# Side-chain replacements in a nanobody designed against Holliday junction resolvase

The target was Holliday junction resolvase: MPIKTYHKGARAERELIHFLNARGFSCVRSASSGGYMYPVDVVAMKKDVILTFEIKSWAKKPKLDKSKMARFKEWSANAGAFPFLAWYNENRWRFLTLKQAEENQYEDENWMSLDNLISVFGV

The starting nanobody, numbered sequentially along its chain, was: EVQLVESGGGLVEAGGSLRLSCVASGLTSNRFMMAWFRQVPGQEREFVSHIVWFDGSTYYADSVKGRFTISRDNAKNAMYLQMNELKPDDTAVYYCAAATKPYRPSKLLERADFWGQGTQVTVSS

In silico complex, binder last:
């Protein structure tokens, strides 16, 4: 496993959390050893709003497999959270809702920017 | 100013179907979700279903899951509730609600920003 890819992923995760914190979200990130019990990378909470994120920081456009998607969906639904697939690449964040991922809507034009995410979901 | 107007209520026999509509006017691009609630006189409003406007995600109360379907039409600025296999217990005034933020379903009653005036649904045995 390339050391650069690991550090890029951890740094990207911290940057997203910092951005959300600045906008009034309290965030928790799961330990990497969480496995099936913790199918969510970041949980962001703000006054009766909960967002959940599965984060990928790799060069290729990510797709969630059916098993991961099902666990992520169930966990998020139990919490009353709104789930996202978050992709960090080329110094920018891109987001799909879990619904978009379920419907195989991975075309480039469907991914939201960080500013779009906040405008639509973060207020 | 924002207005939500429900329609499509009426009298129907048990086992029948109705389709409710909620048309929003004055509601801007910051609408995040819309929801249906219902109320029997003397009781609190009960959550029925909601839809996230951006991606069409839907959620249902257990009591209506499999019988009711919520949907939206962006062009008409409208939300619908298709109610099938209606039971006398579904008799209530049905209210349309809208929220500008992605509130948890259990908090929508407290946090919804706009409400309609309601439409009566009566299911006879």
């Amino acid at each position: 496993m390339p050391i650069k890819t690991y550090h890029k992923g951890a740094r990207a995760e911290r940057e997203l959390i910092h951005f959300l914190n600045a906008r009034g979200f309290s965030c928790v990130r799961s330990a990497s050893s969480g496995g099936y019990m913790y199918p969510v990378d970041v949980v962001a909470m703000k006054k009766d709003v909960i967002l959940t994120f599965e984060i990928k920081s790799w060069a290729k456009k990510p797709k969630l497999d059916k098993s991961k998607m099902a666990r992520f969906k169930e966990w998020s639904a139990n919490a009353g959270a709104f789930p996202f697939l978050a992709w960090y690449n080329e110094n920018r964040w891109r987001f799909l809702t879990l619904k978009q991922a379920e419907e195989n809507q991975y075309e480039d034009e469907n991914w939201m920017s960080l500013d779009n995410l906040i405008s639509v979901f973060g207020v | 100013e924002v207005q939500l107007v429900e329609s499509g209520g009426g009298l129907v026999e048990a086992g029948g179907s109705l389709r409710l509509s909620c048309v929003a006017s004055g509601l801007t691009s910051n609408r995040f979700m819309m929801a249906w609630f219902r109320q029997v006189p003397g009781q609190e409003r009960e959550f029925v279903s909601h839809i996230v406007w951006f991606d069409g995600s839907t959620y249902y109360a257990d009591s209506v899951k499999g019988r009711f379907t919520i949907s939206r039409d962006n062009a008409k600025n409208a939300m619908y509730l298709q109610m099938n296999e209606l039971k006398p217990d579904d008799t209530a005034v049905y209210y349309c609600a809208a929220a500008t933020k992605p509130y948890r379903p259990s908090k929508l009653l407290e946090r919804a920003d706009f409400w309609g005036q309601g439409t009566q649904v009566t299911v006879s045995s």

All structures and statements about binding here come from computation, not from experiment.

## 1. Trial F32L/S57G/K101E

F32L/S57G/K101E was predicted to weaken binding sharply, and the nanobody could no longer be placed reliably. F32 in CDR1 had rested against the target's F82 and F121, whereas S57 only grazed target K99 and K101 had no persistent partner. Lost aromatic packing may have contributed, but the three effects could not be separated.

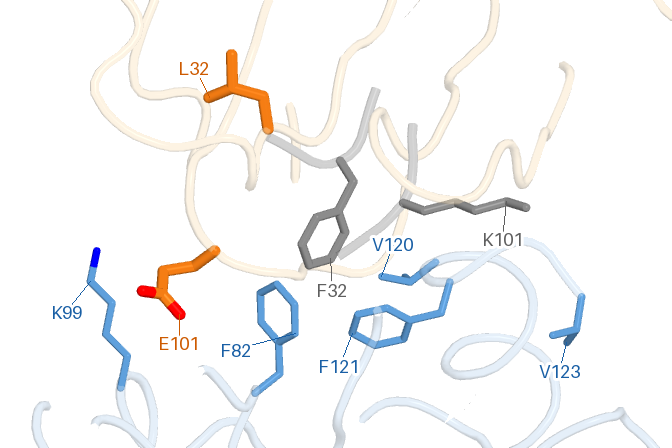
F32L and K101E are shown with target F82, K99 and F121, with old side chains gray, new ones orange and target residues blue. Only one of the repeated predictions is pictured each time, with dashes for its possible hydrogen bonds; the discussion ignores those that don't recur across predictions.

## 2. Trial D55N/R104N/R111H

With D55N/R104N/R111H, predicted affinity fell steeply and no dependable complex emerged. In the parent sequence, the best design so far, D55 in CDR2 hydrogen-bonded to target T97 and lay against K99. In CDR3, R104 paired its backbone with that of target D48 and touched I50, while R111 formed a salt bridge to D48. Removing these charges together plausibly loosened both loops.

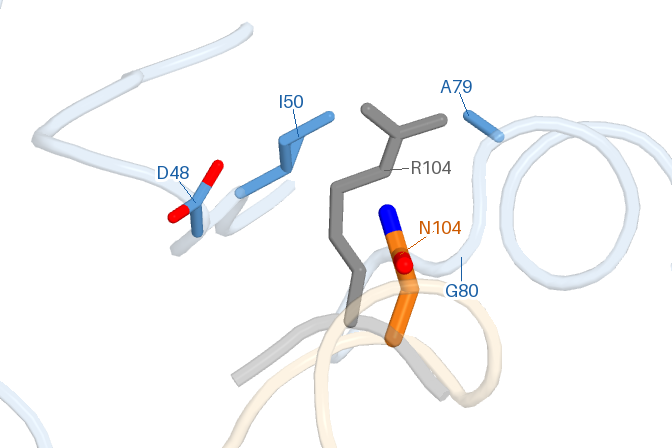
R104N, laid onto the earlier design's pose, is shown with target D48, I50 and G80.

## 3. Trial F32M/F54L/Y59H

F32M/F54L/Y59H left predicted affinity essentially unchanged and was not adopted. M32 lost the contacts with target F82 and F121. Of the target residues that F54 in CDR2 had covered (T97, M112, V120 and F121), L54 reached only F121. Position 59 remained unengaged. A new contact between nanobody D55 and target F82 may have offset the losses.

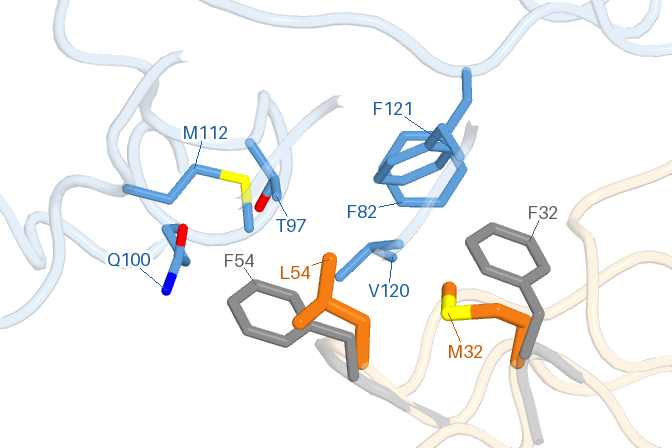
F54L and F32M are shown with target F82, T97, M112, V120 and F121.

## 4. Trial K107R

K107R alone caused a large fall in predicted affinity, leaving the binding mode unresolved. K107 in CDR3 had lain against target D48. Arginine preserves the positive charge that suits this acidic partner, so the contacts offered no explanation.

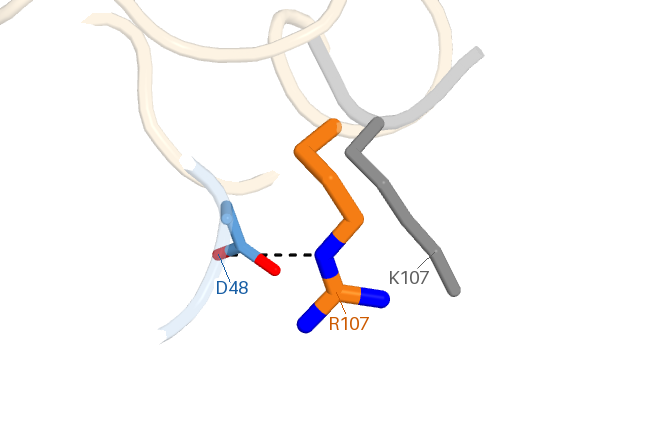
K107R is shown beside target D48.

## 5. Trial S57D/Y103P/R104S

S57D/Y103P/R104S was predicted to weaken binding greatly, with no reliable placement. Y103 in CDR3 had contacted target D48 and V49, next to the backbone pairing of R104 with D48. Proline restricts the backbone and serine offers target I50 little surface, so this segment may have been disrupted, although S57D could also have contributed.

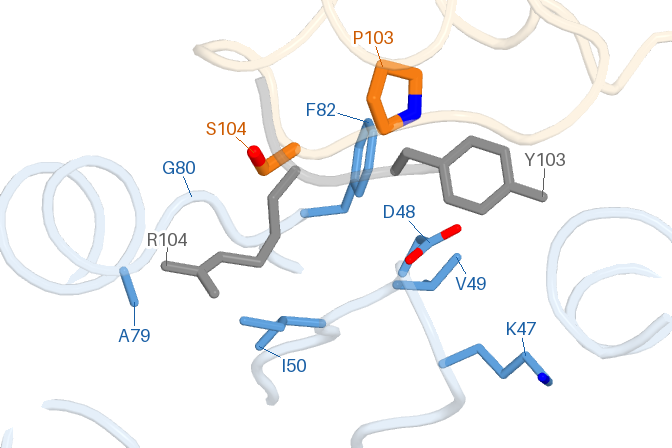
R104S and Y103P are shown with target D48, V49 and I50.

## 6. Trial F54W/G56K/Y59Q

Predicted affinity fell heavily with F54W/G56K/Y59Q, and the orientation of the nanobody became uncertain. Tryptophan may have been too large for the site of F54 beside target M112, V120 and F121. Alternatively, lysine at 56, where glycine had skimmed target K99, may have introduced repulsion. Y59 had no lasting contact to lose.

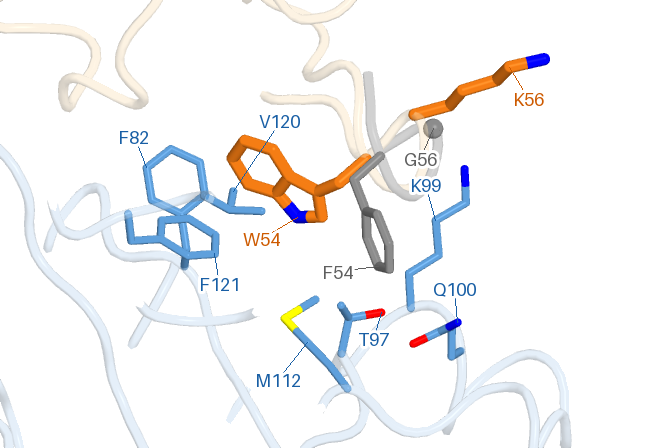
F54W and G56K are shown with target K99, M112, V120 and F121.

## 7. Trial S57R

S57R was predicted to weaken binding severely, and no credible complex was obtained. The small CDR2 serine had only brushed target K99. A long, positively charged side chain there could have crowded or repelled that lysine.

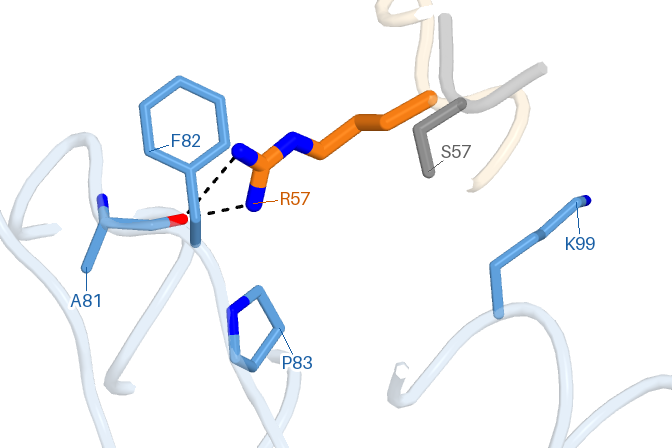
S57R is shown with target F82, P83 and K99.

## 8. Trial F32Y/D55Y/Y59E

F32Y/D55Y/Y59E brought another large fall in predicted affinity, without a dependable structure. It added a hydroxyl to the nanobody ring facing target F82 and F121, and put a bulky neutral residue where D55 had engaged target T97 and K99. Either could have been disruptive, as could the new charge at the previously unengaged position 59.

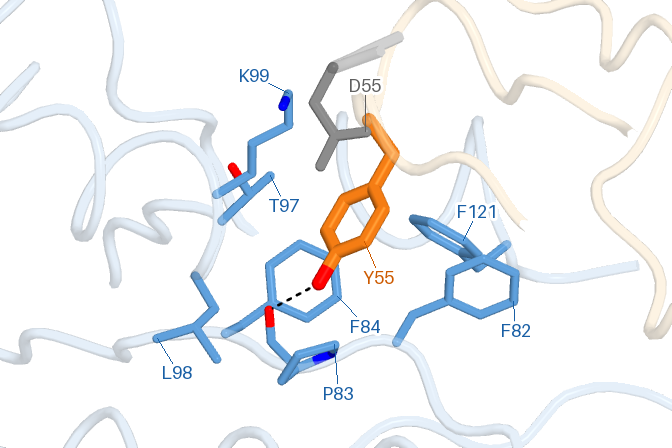
D55Y is shown with target F82, T97 and K99.

## 9. Trial P102A

With P102A, predicted affinity rose substantially, and this variant became the parent sequence. P102 in CDR3 had touched target V49 and F121. A102 instead contacted F82 and F121 and formed a backbone hydrogen bond with F121. Alanine has the amide hydrogen that proline lacks and allows more backbone freedom, which probably let the loop settle closer. Elsewhere, nanobody S57 and Y59 gained contacts with target K99 and A77, respectively, and K107 formed a salt bridge to D48.

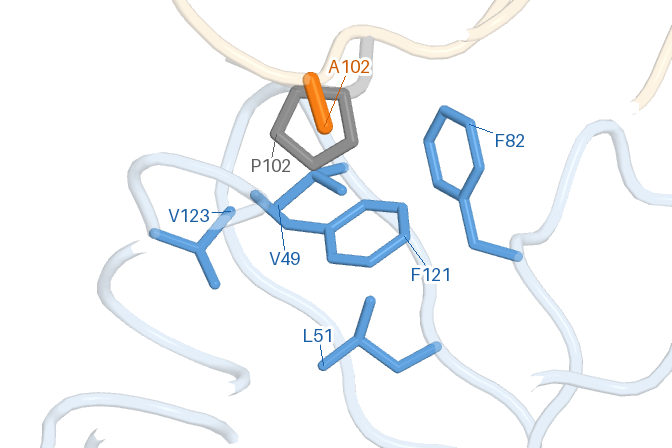
P102A is shown with target V49, F82 and F121.

## 10. Trial F54L

On the new parent sequence, F54L was predicted to weaken binding markedly. Leucine retained target M112 and F121 but lost T97 and V120. Nanobody K101 gained target V123, but the new S57 and Y59 contacts and the A102 backbone bond disappeared. The broader phenylalanine ring apparently supported this arrangement. The same replacement had been tolerated in trial 3, with a different parent sequence and accompanying changes.

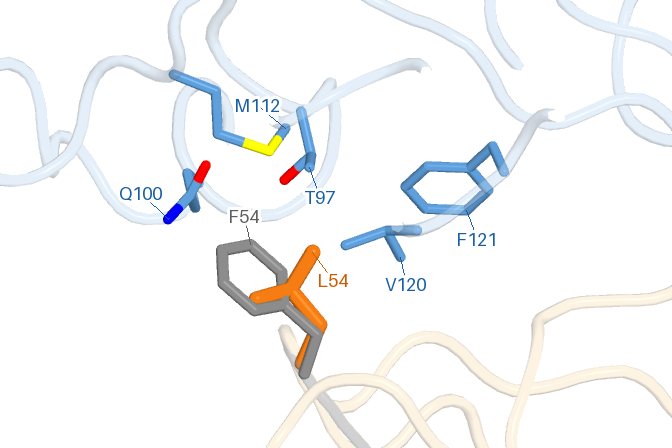
F54L is shown with target T97, M112, V120 and F121.

## 11. Trial P105V

P105V produced a large fall in predicted affinity. P105 in CDR3 had sat against target G80, whereas valine found no stable partner. The S57 and Y59 contacts and the A102 backbone bond were again lost, suggesting that proline at this position held the loop in a shape on which distant contacts depended.

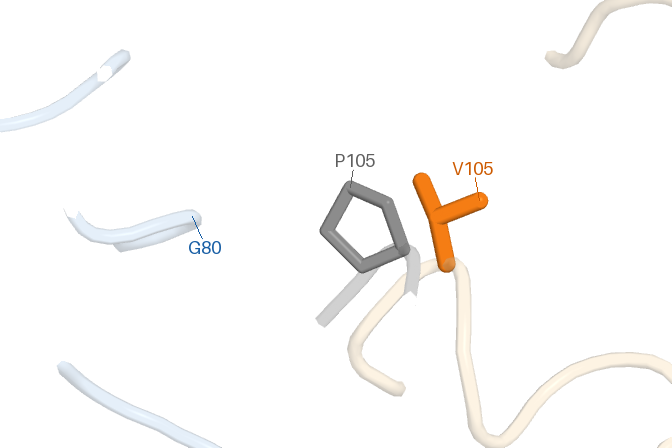
P105V is shown beside target G80.

## 12. Trial Y103R

Y103R was predicted to weaken binding drastically, leaving no trustworthy pose. Y103 had rested on target D48, which might have seemed a natural partner for arginine. That aspartate was already paired with nanobody K107, however, and the flat ring may have mattered more than another charge.

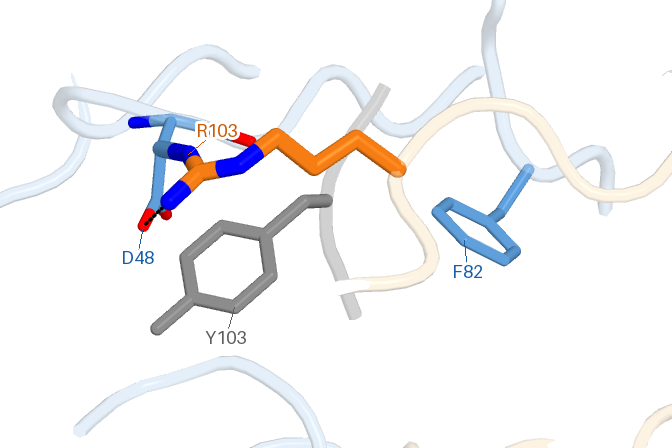
Y103R is shown with target D48 and F82.

## 13. Trial Y103N

Predicted affinity also fell steeply with Y103N, and placement was again uncertain. Asparagine is neutral and polar but offers target D48 much less surface than tyrosine. Together with the arginine result, this suggested that nanobody position 103 depended on the shape of its aromatic ring.

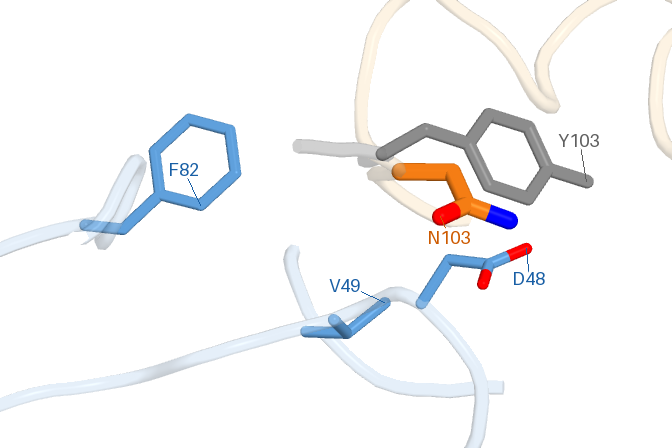
Y103N is shown with target D48, V49 and F82.

## 14. Trial K101R/A102V/R104G

K101R/A102V/R104G was predicted to weaken binding greatly and gave no well-defined complex. In this CDR3 stretch, K101 had touched target G122, A102 had fitted against F82 and F121, and R104 had contacted I50 and G80 while pairing with the D48 backbone. Crowding by valine or added flexibility from glycine was plausible, but no replacement was isolated.

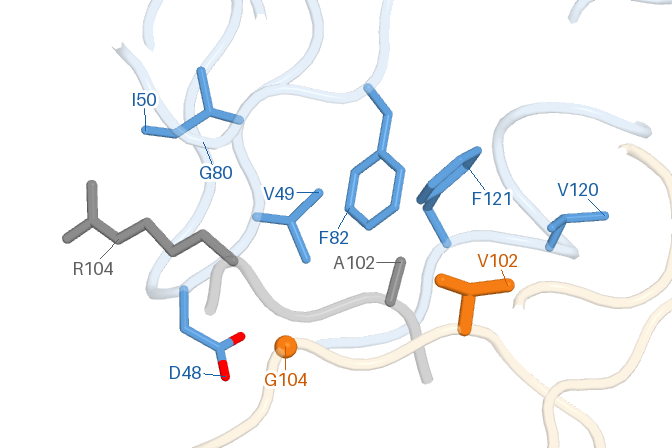
A102V and R104G are shown with target D48, I50, F82 and F121.

## 15. Trial M33Q/V52L/K107R

Predicted affinity rose with M33Q/V52L/K107R, and all three replacements entered the parent sequence. Q33 in CDR1 gave up methionine's contact with target F82, while L52 in CDR2 kept F82 but lost F121. R107 preserved the salt bridge to target D48 and also touched K47, despite their like charges.

Nanobody H50 now reached target F82, and K101 contacted F121 and hydrogen-bonded to the S119 backbone. These gains may have outweighed the loss of A102's F82 contact and its backbone bond with F121. No single replacement could be credited, and the contrast with trial 4 suggested that the effect of K107R depended on context.

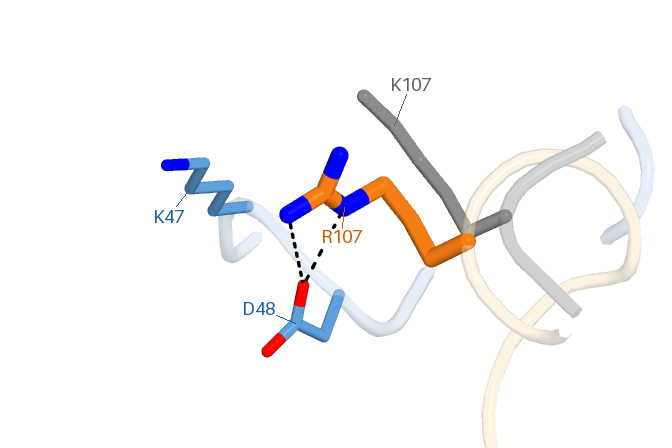
K107R is shown with target K47 and D48.

## 16. Trial S29D/Y59G/T100R

S29D/Y59G/T100R was predicted to strengthen binding and was retained. Nanobody positions 29 and 100 had no sustained target contact before or after. Y59G removed both packing and a hydrogen bond to the backbone of target A77, and F54 lost target M112. The contacts therefore did not explain the gain, although an indirect effect on loop shape was possible.

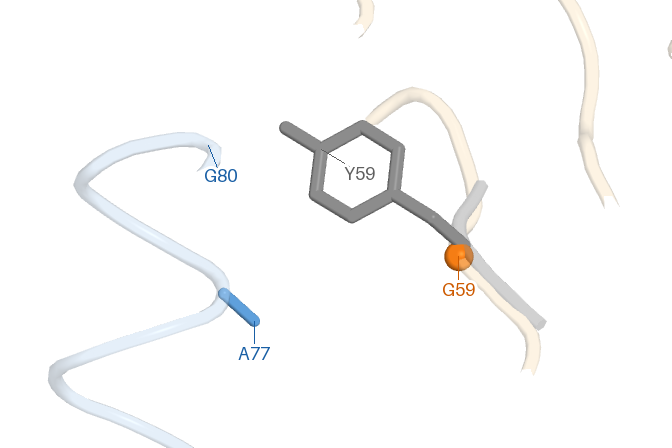
Y59G is shown with target A77 and G80.

## The resulting design and what the predictions favored

The best design carried S29D/M33Q/V52L/Y59G/T100R/P102A/K107R. Its interface was modelled with confidence, and its predicted affinity was far above that of the starting nanobody.

Its sequence was: EVQLVESGGGLVEAGGSLRLSCVASGLTDNRFQMAWFRQVPGQEREFVSHILWFDGSTGYADSVKGRFTISRDNAKNAMYLQMNELKPDDTAVYYCAAARKAYRPSRLLERADFWGQGTQVTVSS

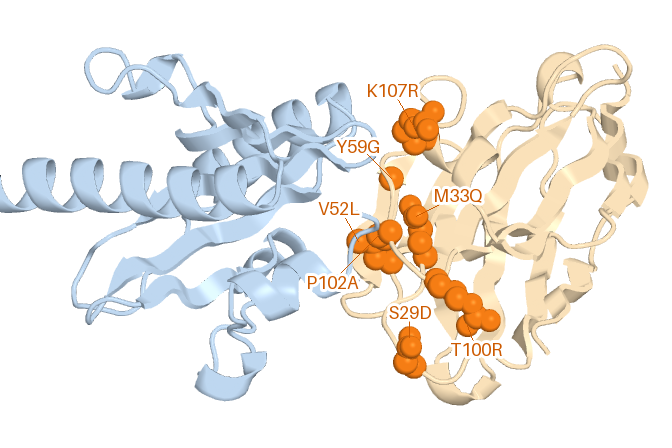
The final complex is shown with the target pale blue, the nanobody pale orange and the side chains that differ from the start as orange spheres.

The predictions favored nonpolar packing on the target's hydrophobic surface, bordered by polar contacts. In CDR2, H50 and L52 met target F82, and phenylalanine at 54, which outperformed leucine in a direct comparison, covered T97 and V120. Acidic D55 and small S57 suited target K99, with D55 also hydrogen-bonding to T97, although it was never replaced alone.

In CDR3, the clearest gain came from alanine at 102, which finally lay against target F121 and made backbone hydrogen bonds with V120 and G122. Nanobody K101 and, from CDR1, R31 hydrogen-bonded to target S119. The predictions also favored tyrosine at 103, against target D48 and G122, and proline at 105, against G80. Target D48 anchored the polar side through backbone pairing with R104, which was likewise never replaced alone, and salt bridges from R107 and R111.

The predictions argued against proline at nanobody position 102, arginine at 57, valine at 105 and loss of the ring at 103. They also cautioned against treating similar side chains as interchangeable, since F54L and K107R each fared differently as the surrounding sequence changed.